Interviewer: The target is N-acetylmuramoyl-L-alanine amidase from an unclassified Bacillus.

Target sequence: MEKILVLDFGHGLPDLGAVKYVKEYEWTMKIGKEIAKRLPTDIKVIYTRTTDKAIDPHKSKDLNARFDISDRENAGLFVSIHLNAGGGTGYKTLVYLPNKAGNIIHAEIAEVLVKHGVKDRGIKIRPDVRVLKGTKAPTILLECLFVDSAADVKKLKDIGFFNNFCQAIADGIAKFLGVISSKPTQ

Starting minibinder: SIREMIEILLEILEIVIDLNPEDDYDIDFRDPASANRSKYNPSPEEREILDDMYDIIQEMLVILVAML

A model of the two together, with the target as the first chain:
């Protein structure tokens, strides 16, 4: 049975996302592409945007286009990749309501956070976030450290942390979709 | 019903979030109604109360969803 993941790279030109030490829209793609490289080949990965540009320069149309891709493809999981801003540090997972994907994927990430001394802000229920309720698929949003934290940006640019972080996300996704234990060799 | 309680708690949670928004994500991805920031500017003590309310409601939601 084909397992379909939609990876959503948050923002995109002309919307830069949050900007301080790095630009959010660039790093959502950087993280997302690295996750995709690490996924088992049995997972069909579909992207919302594939370039630096948003799907539509109008924000509301852009979001609807991302949701439509997931619904049209009957995705088994929608993962939106963002970075945070606002003076804090660390990682958090956003969900509309508690769900298995959030629990499984966050647990994999948390091990890397502890190993590297990155703050684990937890899983947060955010019914106010449009991305979390815009698609039929189970959905999580990853807040992948703070663009306005020098310490967090240093971690993201540390190849050891970056690789382990992206691997943990990929492992959690594969675990949730049930593909890490077997693959047909056809 | 459990589902009705979940719906009510989600509505209350949106209000609590609006009264004490976190500075931790891009507002442009929020629901337009949620993006309409309140004029309310909580004091440090009010902020602590709102943070506690958020945590309690989230714990209740975790329990209720587990009961489904």
């Amino acid at each position: 049975m084909e397992k379909i993941l939609v990876l959503d790279f948050g923002h995109g030109l002309p919307d830069l996302g949050a900007v301080k030490y790095v630009k959010e829209y660039e790093w959502t793609m950087k993280i997302g592409k690295e996750i995709a490289k690490r996924l088992p080949t049995d997972i069909k990965v579909i992207y919302t945007r594939t370039t630096d540009k948003a799907i539509d320069p109008h924000k509301s149309k852009d979001l609807n286009a991302r949701f439509d891709i997931s619904d049209r493809e009957n995705a088994g999981l929608f993962v939106s990749i963002h970075l945070n801003a606002g003076g804090g540090t660390g990682y958090k997972t956003l969900v509309y309501l508690p769900n298995k994907a959030g629990n499984i994927i966050h647990a994999e990430i948390a091990e890397v956070l502890v190993k590297h001394g990155v703050k684990d802000r937890g899983i947060k229920i955010r019914p106010d976030v449009r991305v979390l309720k815009g698609t039929k698929a189970p959905t999580i949003l990853l807040e992948c450290l703070f663009v306005d934290s020098a310490a967090d940006v240093k971690k993201l640019k540390d190849i050891g942390f970056f690789n382990n972080f992206c691997q943990a996300i990929a492992d959690g996704i594969a675990k949730f979709l049930g593909v890490i234990s077997s693959k047909p060799t056809q | 019903s459990i589902r009705e309680m979940i719906e009510i708690l989600l509505e209350i949670l949106e209000i609590v979030i609006d009264l004490n928004p976190e500075d931790d994500y891009d507002i442009d991805f929020r629901d337009p109604a949620s993006a309409n920031r309140s004029k309310y500017n909580p004091s440090p003590e009010e902020r602590e109360i709102l943070d506690d309310m958020y945590d309690i409601i989230q714990e209740m939601l975790v329990i209720l969803v587990a009961m489904l």

Designer: Every structure and binding outcome discussed here is computed, not measured.

Interviewer: In the binder's first helix, L10 rests on target Y96, L97 and P127, and L13 on target I125 and P127. Does L10Y+L13F enhance binding?

Designer: No, predicted binding falls sharply, and the mutant finds no reliable placement on the target. Two aromatic rings may be too bulky for this hydrophobic patch. The starting design remains the baseline.

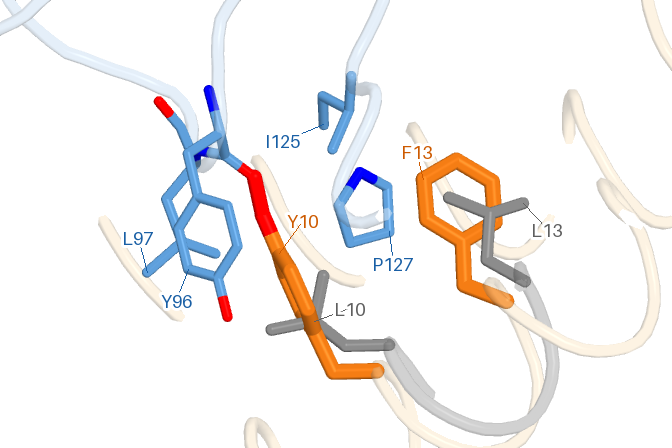
L10Y+L13F beside target Y96, L97, I125 and P127, with old side chains gray, new ones orange and target residues blue. Only one of the repeated predictions is pictured each time, with dashes for its possible hydrogen bonds; the description keeps to bonds found in a majority of the models.

Interviewer: Binder F29, in the second helix, lies against target H11 and H82 and makes a backbone hydrogen bond with R130. Binder V62, in the third, touches target P98. Does F29D+V62E make a better binder?

Designer: No, it's predicted to be about the same, so the baseline stays. D29 keeps the backbone bond and forms a salt bridge with target K59, while E62 still touches P98. Lost ring packing and the nearby negative charge of target D15 may offset the bridge.

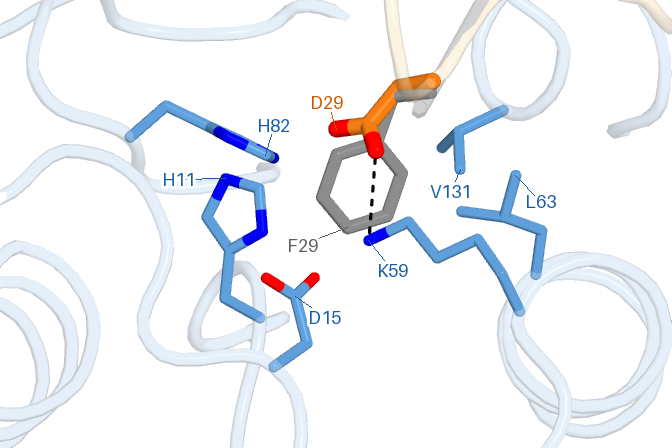
F29D among target H11, D15, K59 and H82.

Interviewer: Binder L10 sits on its hydrophobic patch, E14 contacts target P127 and D128, and S34, in a loop, also meets D128. Does L10E+E14F+S34Y favour or disfavour binding?

Designer: It disfavours binding in the model. E10 hydrogen-bonds to target Y96 but leaves L97, F14 keeps both neighbours, and Y34 makes no lasting contact. Placing a charge on a hydrophobic surface is one plausible cost.

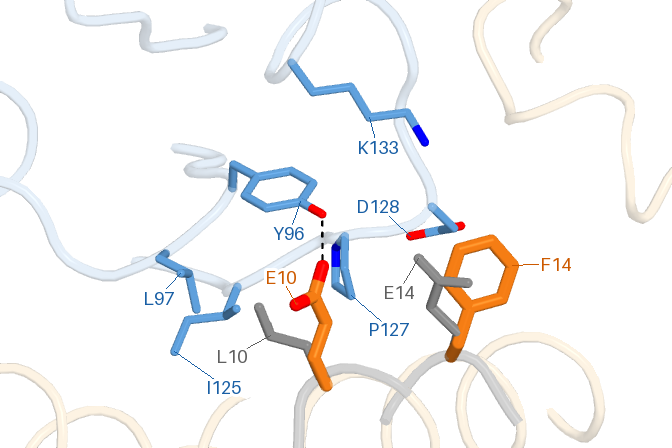
L10E+E14F near target Y96, L97, P127 and D128.

Interviewer: Binder D28 lies near target D15, acid beside acid. What does changing it along with the leucine on the patch, in L10W+D28M, do to the interaction?

Designer: It is predicted to loosen it greatly. W10 reaches the same target residues as leucine and M28 holds onto nothing, while binder I6 loses target L97 and binder F29 loses H82. The large ring may nudge the binder out of position.

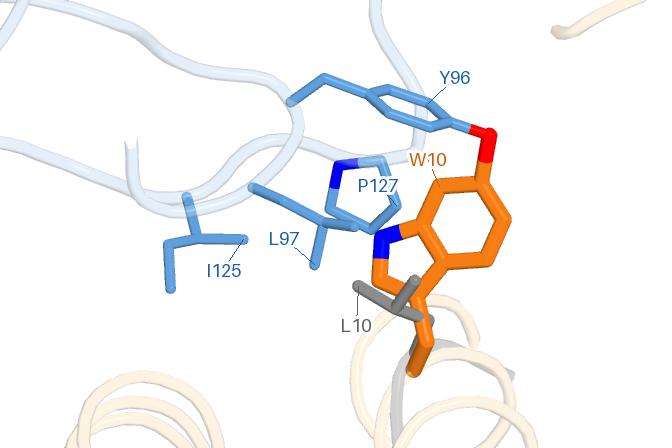
L10W beside target Y96, L97, I125 and P127.

Interviewer: Binder D23, in a loop, grazes target N84 and A85, and D24 forms salt bridges with target K92 and R126. Does D23N+D24Y enhance binding?

Designer: No, computed binding is essentially unaltered, and the baseline stands. N23 only brushes target R126, and Y24 has no stable partner. Those bridges seem dispensable here, perhaps because exposed charges are nearly as well satisfied by water.

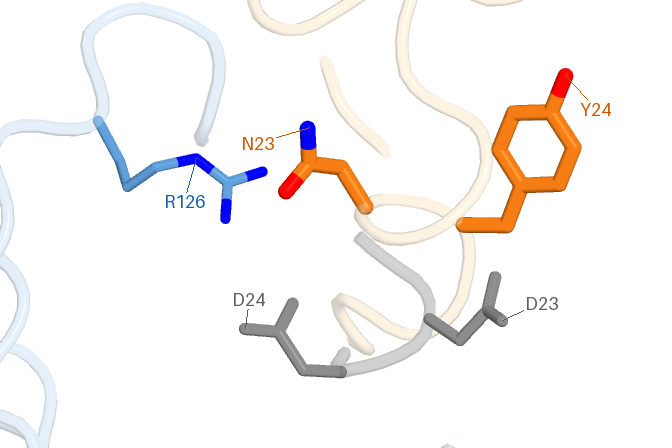
D23N+D24Y near target R126, with the old binder overlaid on the new pose.

Interviewer: Take binder L10 on the patch and D28 near target D15 again. Does L10Y+D28L make a better binder?

Designer: No, a much worse one by prediction. Y10 keeps the patch contacts and hydrogen-bonds to the backbone of target Y96, but L28 finds no partner and binder I17 loses target R126. Bulk at position 10 is again suspect, although losing D28 could contribute.

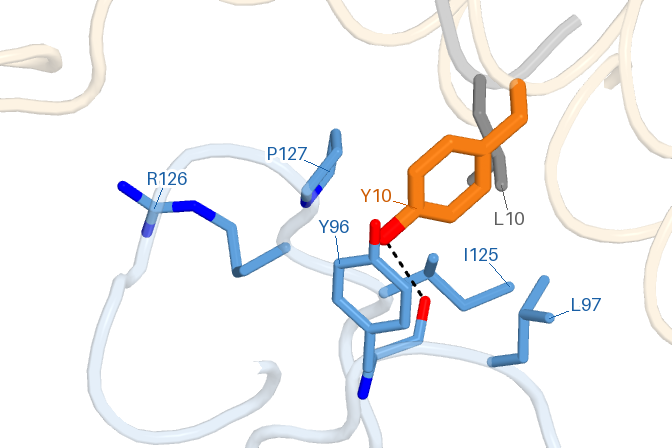
L10Y with target Y96, L97, R126 and P127.

Interviewer: Binder Y54, in the third helix, hydrogen-bonds to the backbone of target I125. With L10 on the patch and D24 bridging target K92 and R126, does L10A+D24R+Y54G favour or disfavour binding?

Designer: It strongly disfavours predicted binding. A10 reaches only target P127, and R24 and G54 lose their contacts. New ones elsewhere, including a salt bridge from binder E22 to target R121, don't make up for it. Shrinking two side chains probably leaves gaps, and glycine may destabilise the helix.

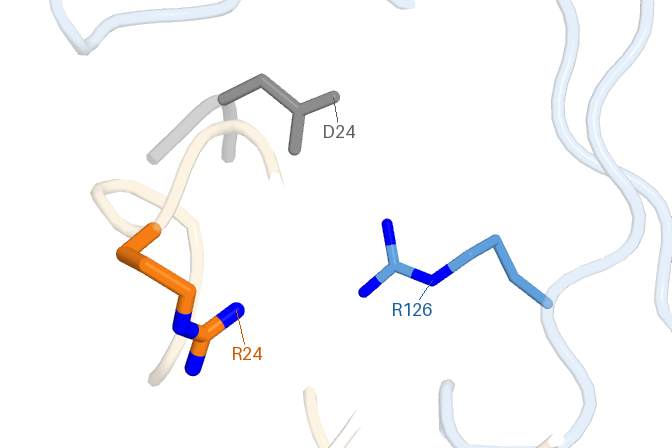
D24R near target R126, with the old binder overlaid on the new pose.

Interviewer: In the binder's second helix, Y25 skims target N84 and A85. D26 hydrogen-bonds to target H11, close to the acids D15 and E24, and F29 rests on H11 and H82. What does Y25S+D26L+F29D do to the interaction?

Designer: It tightens the modelled interaction and becomes the baseline. S25 hydrogen-bonds to target E24 and the backbone of L83, L26 settles against H82 and L141, and D29 bridges to K59. Binder E14 also gains a salt bridge with target K133. Leucine plausibly relieves repulsion while adding packing, and serine fits close to the target backbone. F29D appeared earlier without a gain, which points toward the other two mutations or the combination.

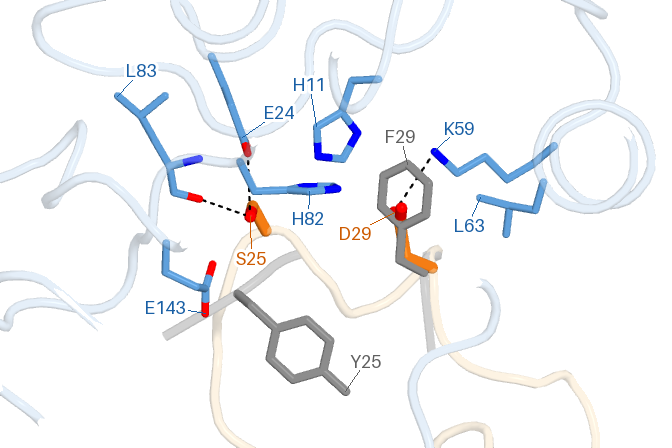
Y25S+F29D among target H11, E24, K59, H82 and L83.

Interviewer: Binder R30, in a loop, forms a salt bridge with target D128, though it lies near the positive R126. Binder Y54 bonds to the target's I125 backbone and V62 touches P98. Does R30Q+Y54I+V62D enhance binding?

Designer: No, it reduces predicted binding. Q30 and D62 make only glancing contact, I54 has none that lasts, and binder Q58 loses its hydrogen bond to the target's I123 backbone. The lost bridge and the looser hold on that strand are both likely costs.

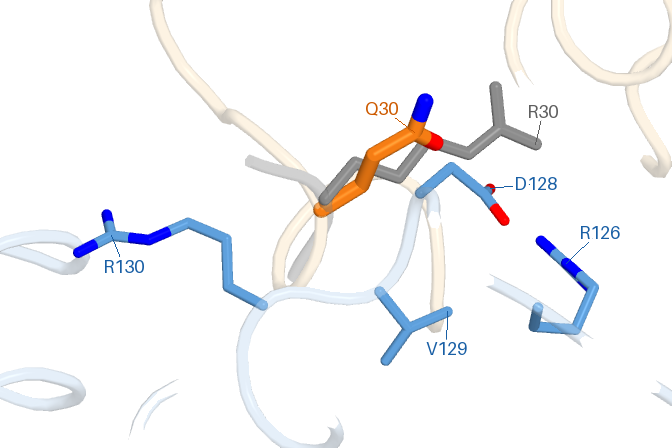
R30Q near target R126, D128, V129 and R130.

Interviewer: Binder I17 and S34 both touch target D128, and L10 covers the patch. Does L10E+I17K+S34L make a better binder?

Designer: No, the prediction is far worse, with no trustworthy bound arrangement. There are no new contacts to interpret, but two added charges on the first helix's hydrophobic face could well disrupt docking.

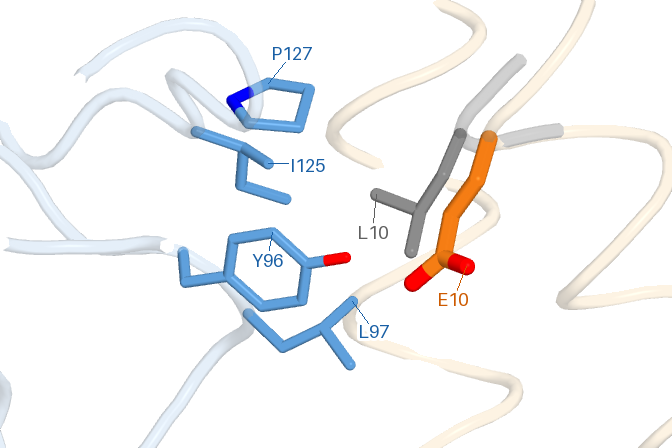
L10E near target Y96, L97, I125 and P127, with the mutant overlaid on the earlier design's pose.

Interviewer: In the binder's third helix, L61 leans on target I125 and V62 on P98. Does L61I+V62E favour or disfavour binding?

Designer: It favours binding in the model, and this mutant is the new baseline. Both positions keep their partners, so their contacts don't explain the gain. Elsewhere, binder D23 gains a hydrogen bond to target N84 and binder I17 touches R126, while binder E14 and D24 lose their bridges to K133 and R126. A small shift in seating may be responsible, and neither mutation can take the credit alone.

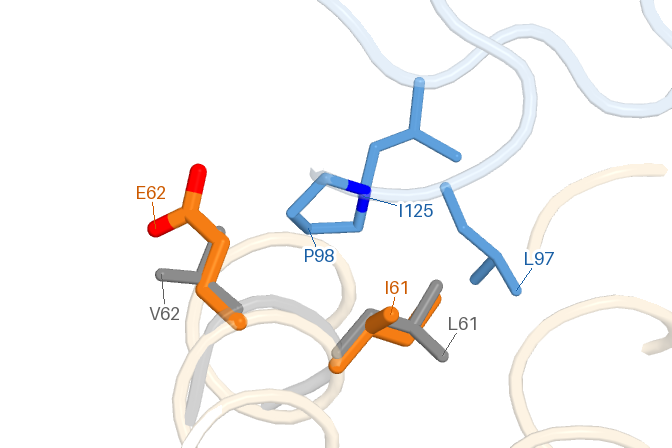
L61I+V62E beside target L97, P98 and I125.

Interviewer: Binder S25 now hydrogen-bonds with target H11 and L83 and touches N84. Binder S43 is free of the target, and I61 meets target I125. What does S25H+S43T+I61L do to the interaction?

Designer: It is expected to loosen it. H25 hydrogen-bonds to target N84 and E143 instead, but binder D23 loses N84 and binder D24 loses its backbone bond with A85. T43 stays free and L61 keeps I125. The larger histidine may displace its neighbours, though restoring leucine could also matter.

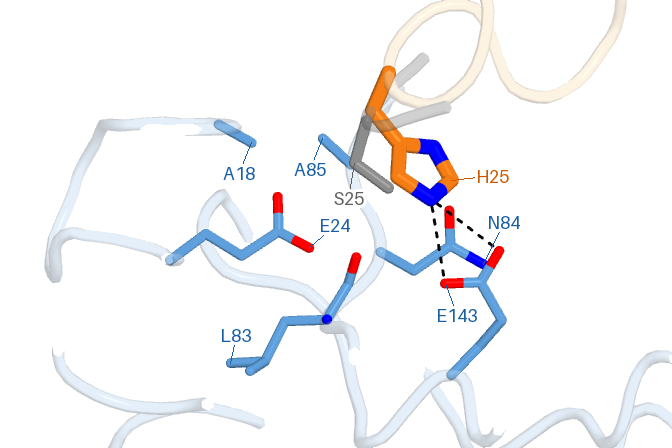
S25H among target E24, L83, N84, A85 and E143.

Interviewer: Binder D24 lies along target A85 and G86, bonded backbone to backbone with A85, and binder L26 contacts H82 and E143. Does D24Q+L26K enhance binding?

Designer: No, computed binding drops. Q24 just grazes A85, K26 has no settled contact, and binder D23 and S25 lose their hydrogen bonds. Lysine apparently cannot replace leucine's packing, even with an acidic target residue available, although the glutamine may share the blame.

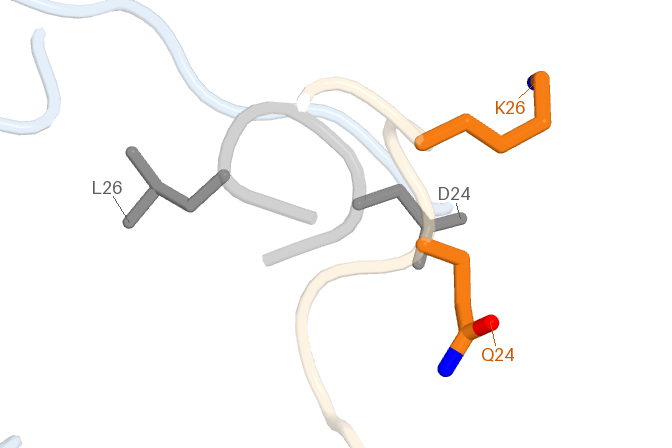
D24Q+L26K with the old binder overlaid on the new pose and no target residue near enough to draw.

Interviewer: Binder E14 touches target P127, S25 bonds to target H11 and L83, and D28 rests against target K59. Does E14P+S25Q+D28E make a better binder?

Designer: No, it's predicted to be much worse. P14 touches target P127 and D128, but binder I6 loses L97 and binder I17 loses D128, as might happen if proline distorts the helix. Q25 loses serine's hydrogen bonds, and E28 sits near the negative target D15.

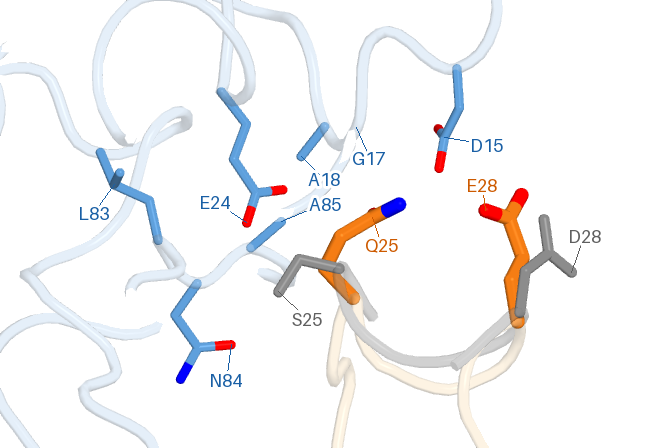
S25Q+D28E near target D15, E24, L83, N84 and A85.

Interviewer: With binder E14 on target P127, D28 on target K59 and R30 paired with target D128, does E14V+D28E+R30F favour or disfavour binding?

Designer: It disfavours predicted binding. V14 contacts P127 and D128, but E28 and F30 engage nothing consistently, and binder D23 lets go of target N84 and K92. Both mutants that replace R30 lose its bridge and fare worse, suggesting that the charge is useful.

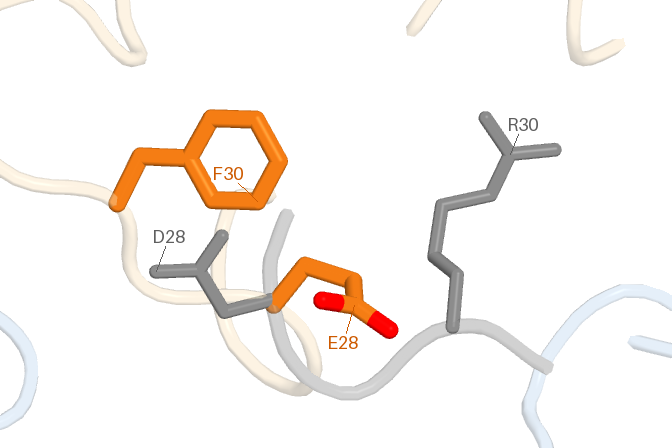
D28E+R30F with the old binder overlaid on the new pose and no target residue within drawing range.

Interviewer: Binder D23 hydrogen-bonds to target N84 and forms salt bridges with K92 and R126, near the acidic E143. Binder D28 touches target K59, and E62 touches P98. What does D23N+D28E+E62N do to the interaction?

Designer: It loosens it in the prediction. E28 keeps K59, but N23 and N62 only brush the target, and binder D24 leaves A85. D23N was tolerated earlier, when that aspartate was hardly engaged. Now it has salt bridges to lose, which may explain the difference.

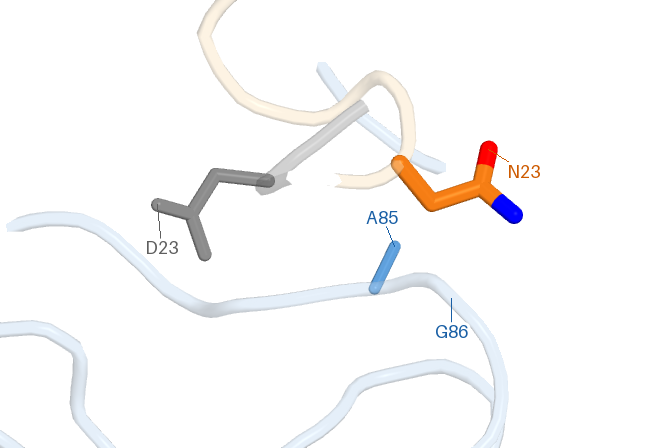
D23N near target A85 and G86, with the old binder overlaid on the new pose.

Interviewer: Binder D24 and S25 hold the target's L83 to G86 loop, and binder D29 pairs with target K59. Does D24M+S25Y+D29R enhance binding?

Designer: No, modelled binding is reduced. R29 trades K59 for a salt bridge with target E143 and a hydrogen bond to H82. However, M24 detaches, Y25 touches only A85, and binder D23 and L26 lose target N84 and H82. The larger side chains probably crowd out the close fit.

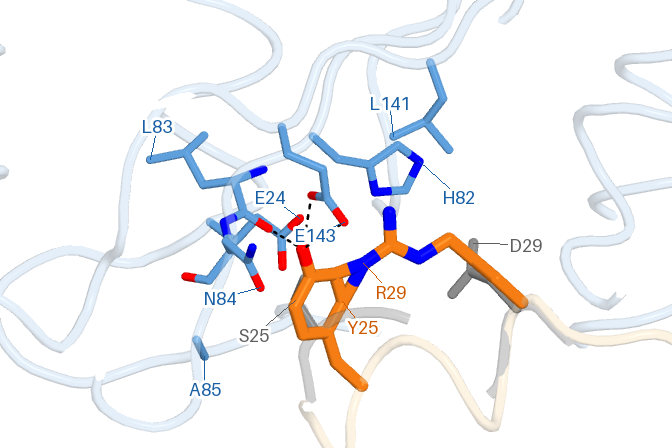
S25Y+D29R among target H82, N84, A85 and E143.

Interviewer: Binder D31 makes a backbone bond with target D128 and a salt bridge with K133. Binder D23 engages target N84, K92 and R126, and D28 meets K59. Does D23Y+D28Q+D31Y make a better binder?

Designer: No, a worse one is predicted. Q28 keeps K59 and Y31 keeps the backbone bond, but both tyrosines give up salt bridges, and binder D24 leaves target A85 and G86. These positive target residues seem better matched by acids than by rings.

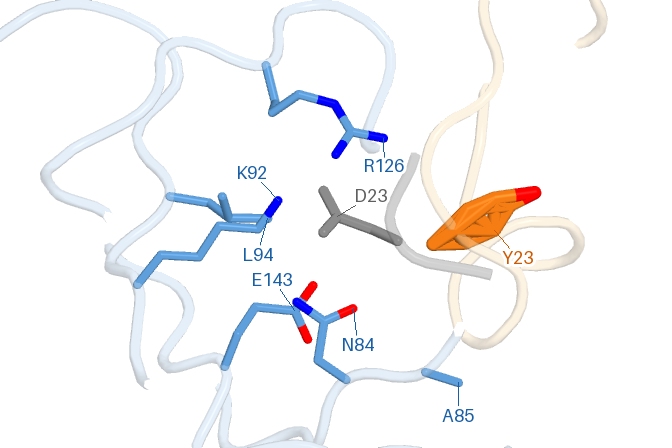
D23Y near target N84, A85, K92 and R126.

Interviewer: Which design comes out best overall?

Designer: The baseline carrying Y25S+D26L+F29D+L61I+V62E. It is predicted to bind better than the start, with a confidently modelled interface.

Its sequence: SIREMIEILLEILEIVIDLNPEDDSLIDDRDPASANRSKYNPSPEEREILDDMYDIIQEMIEILVAML

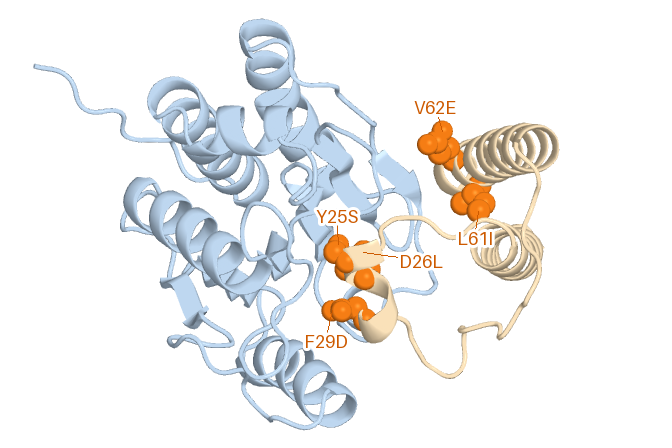
The final complex, with the target pale blue, the binder pale orange and side chains that differ from the start as orange spheres.

Interviewer: What does this target want from a binder?

Designer: The predictions favour medium-sized hydrophobic side chains over target Y96, L97, P98, I125 and P127, supplied by binder I6, L10, L13, I61 and V65. Every mutant replacing L10 fares worse, whether with a ring, an acid or alanine, though it is never changed alone. Binder Y54 and Q58 add hydrogen bonds to the target strand at I123 and I125.

Around target H82 and the loop that follows, the models prefer a small polar residue at binder position 25 and leucine at 26. Charges pair binder D23 with target K92 and R126, D29 with K59, R30 with D128, and D31 with K133. Since the mutations always come in groups, these individual preferences are inferences. The predictions argue against charge or extra bulk at binder position 10, large residues at 25, proline or glycine within the contacting helices, and new contacts gained at the expense of the neighbours' fit.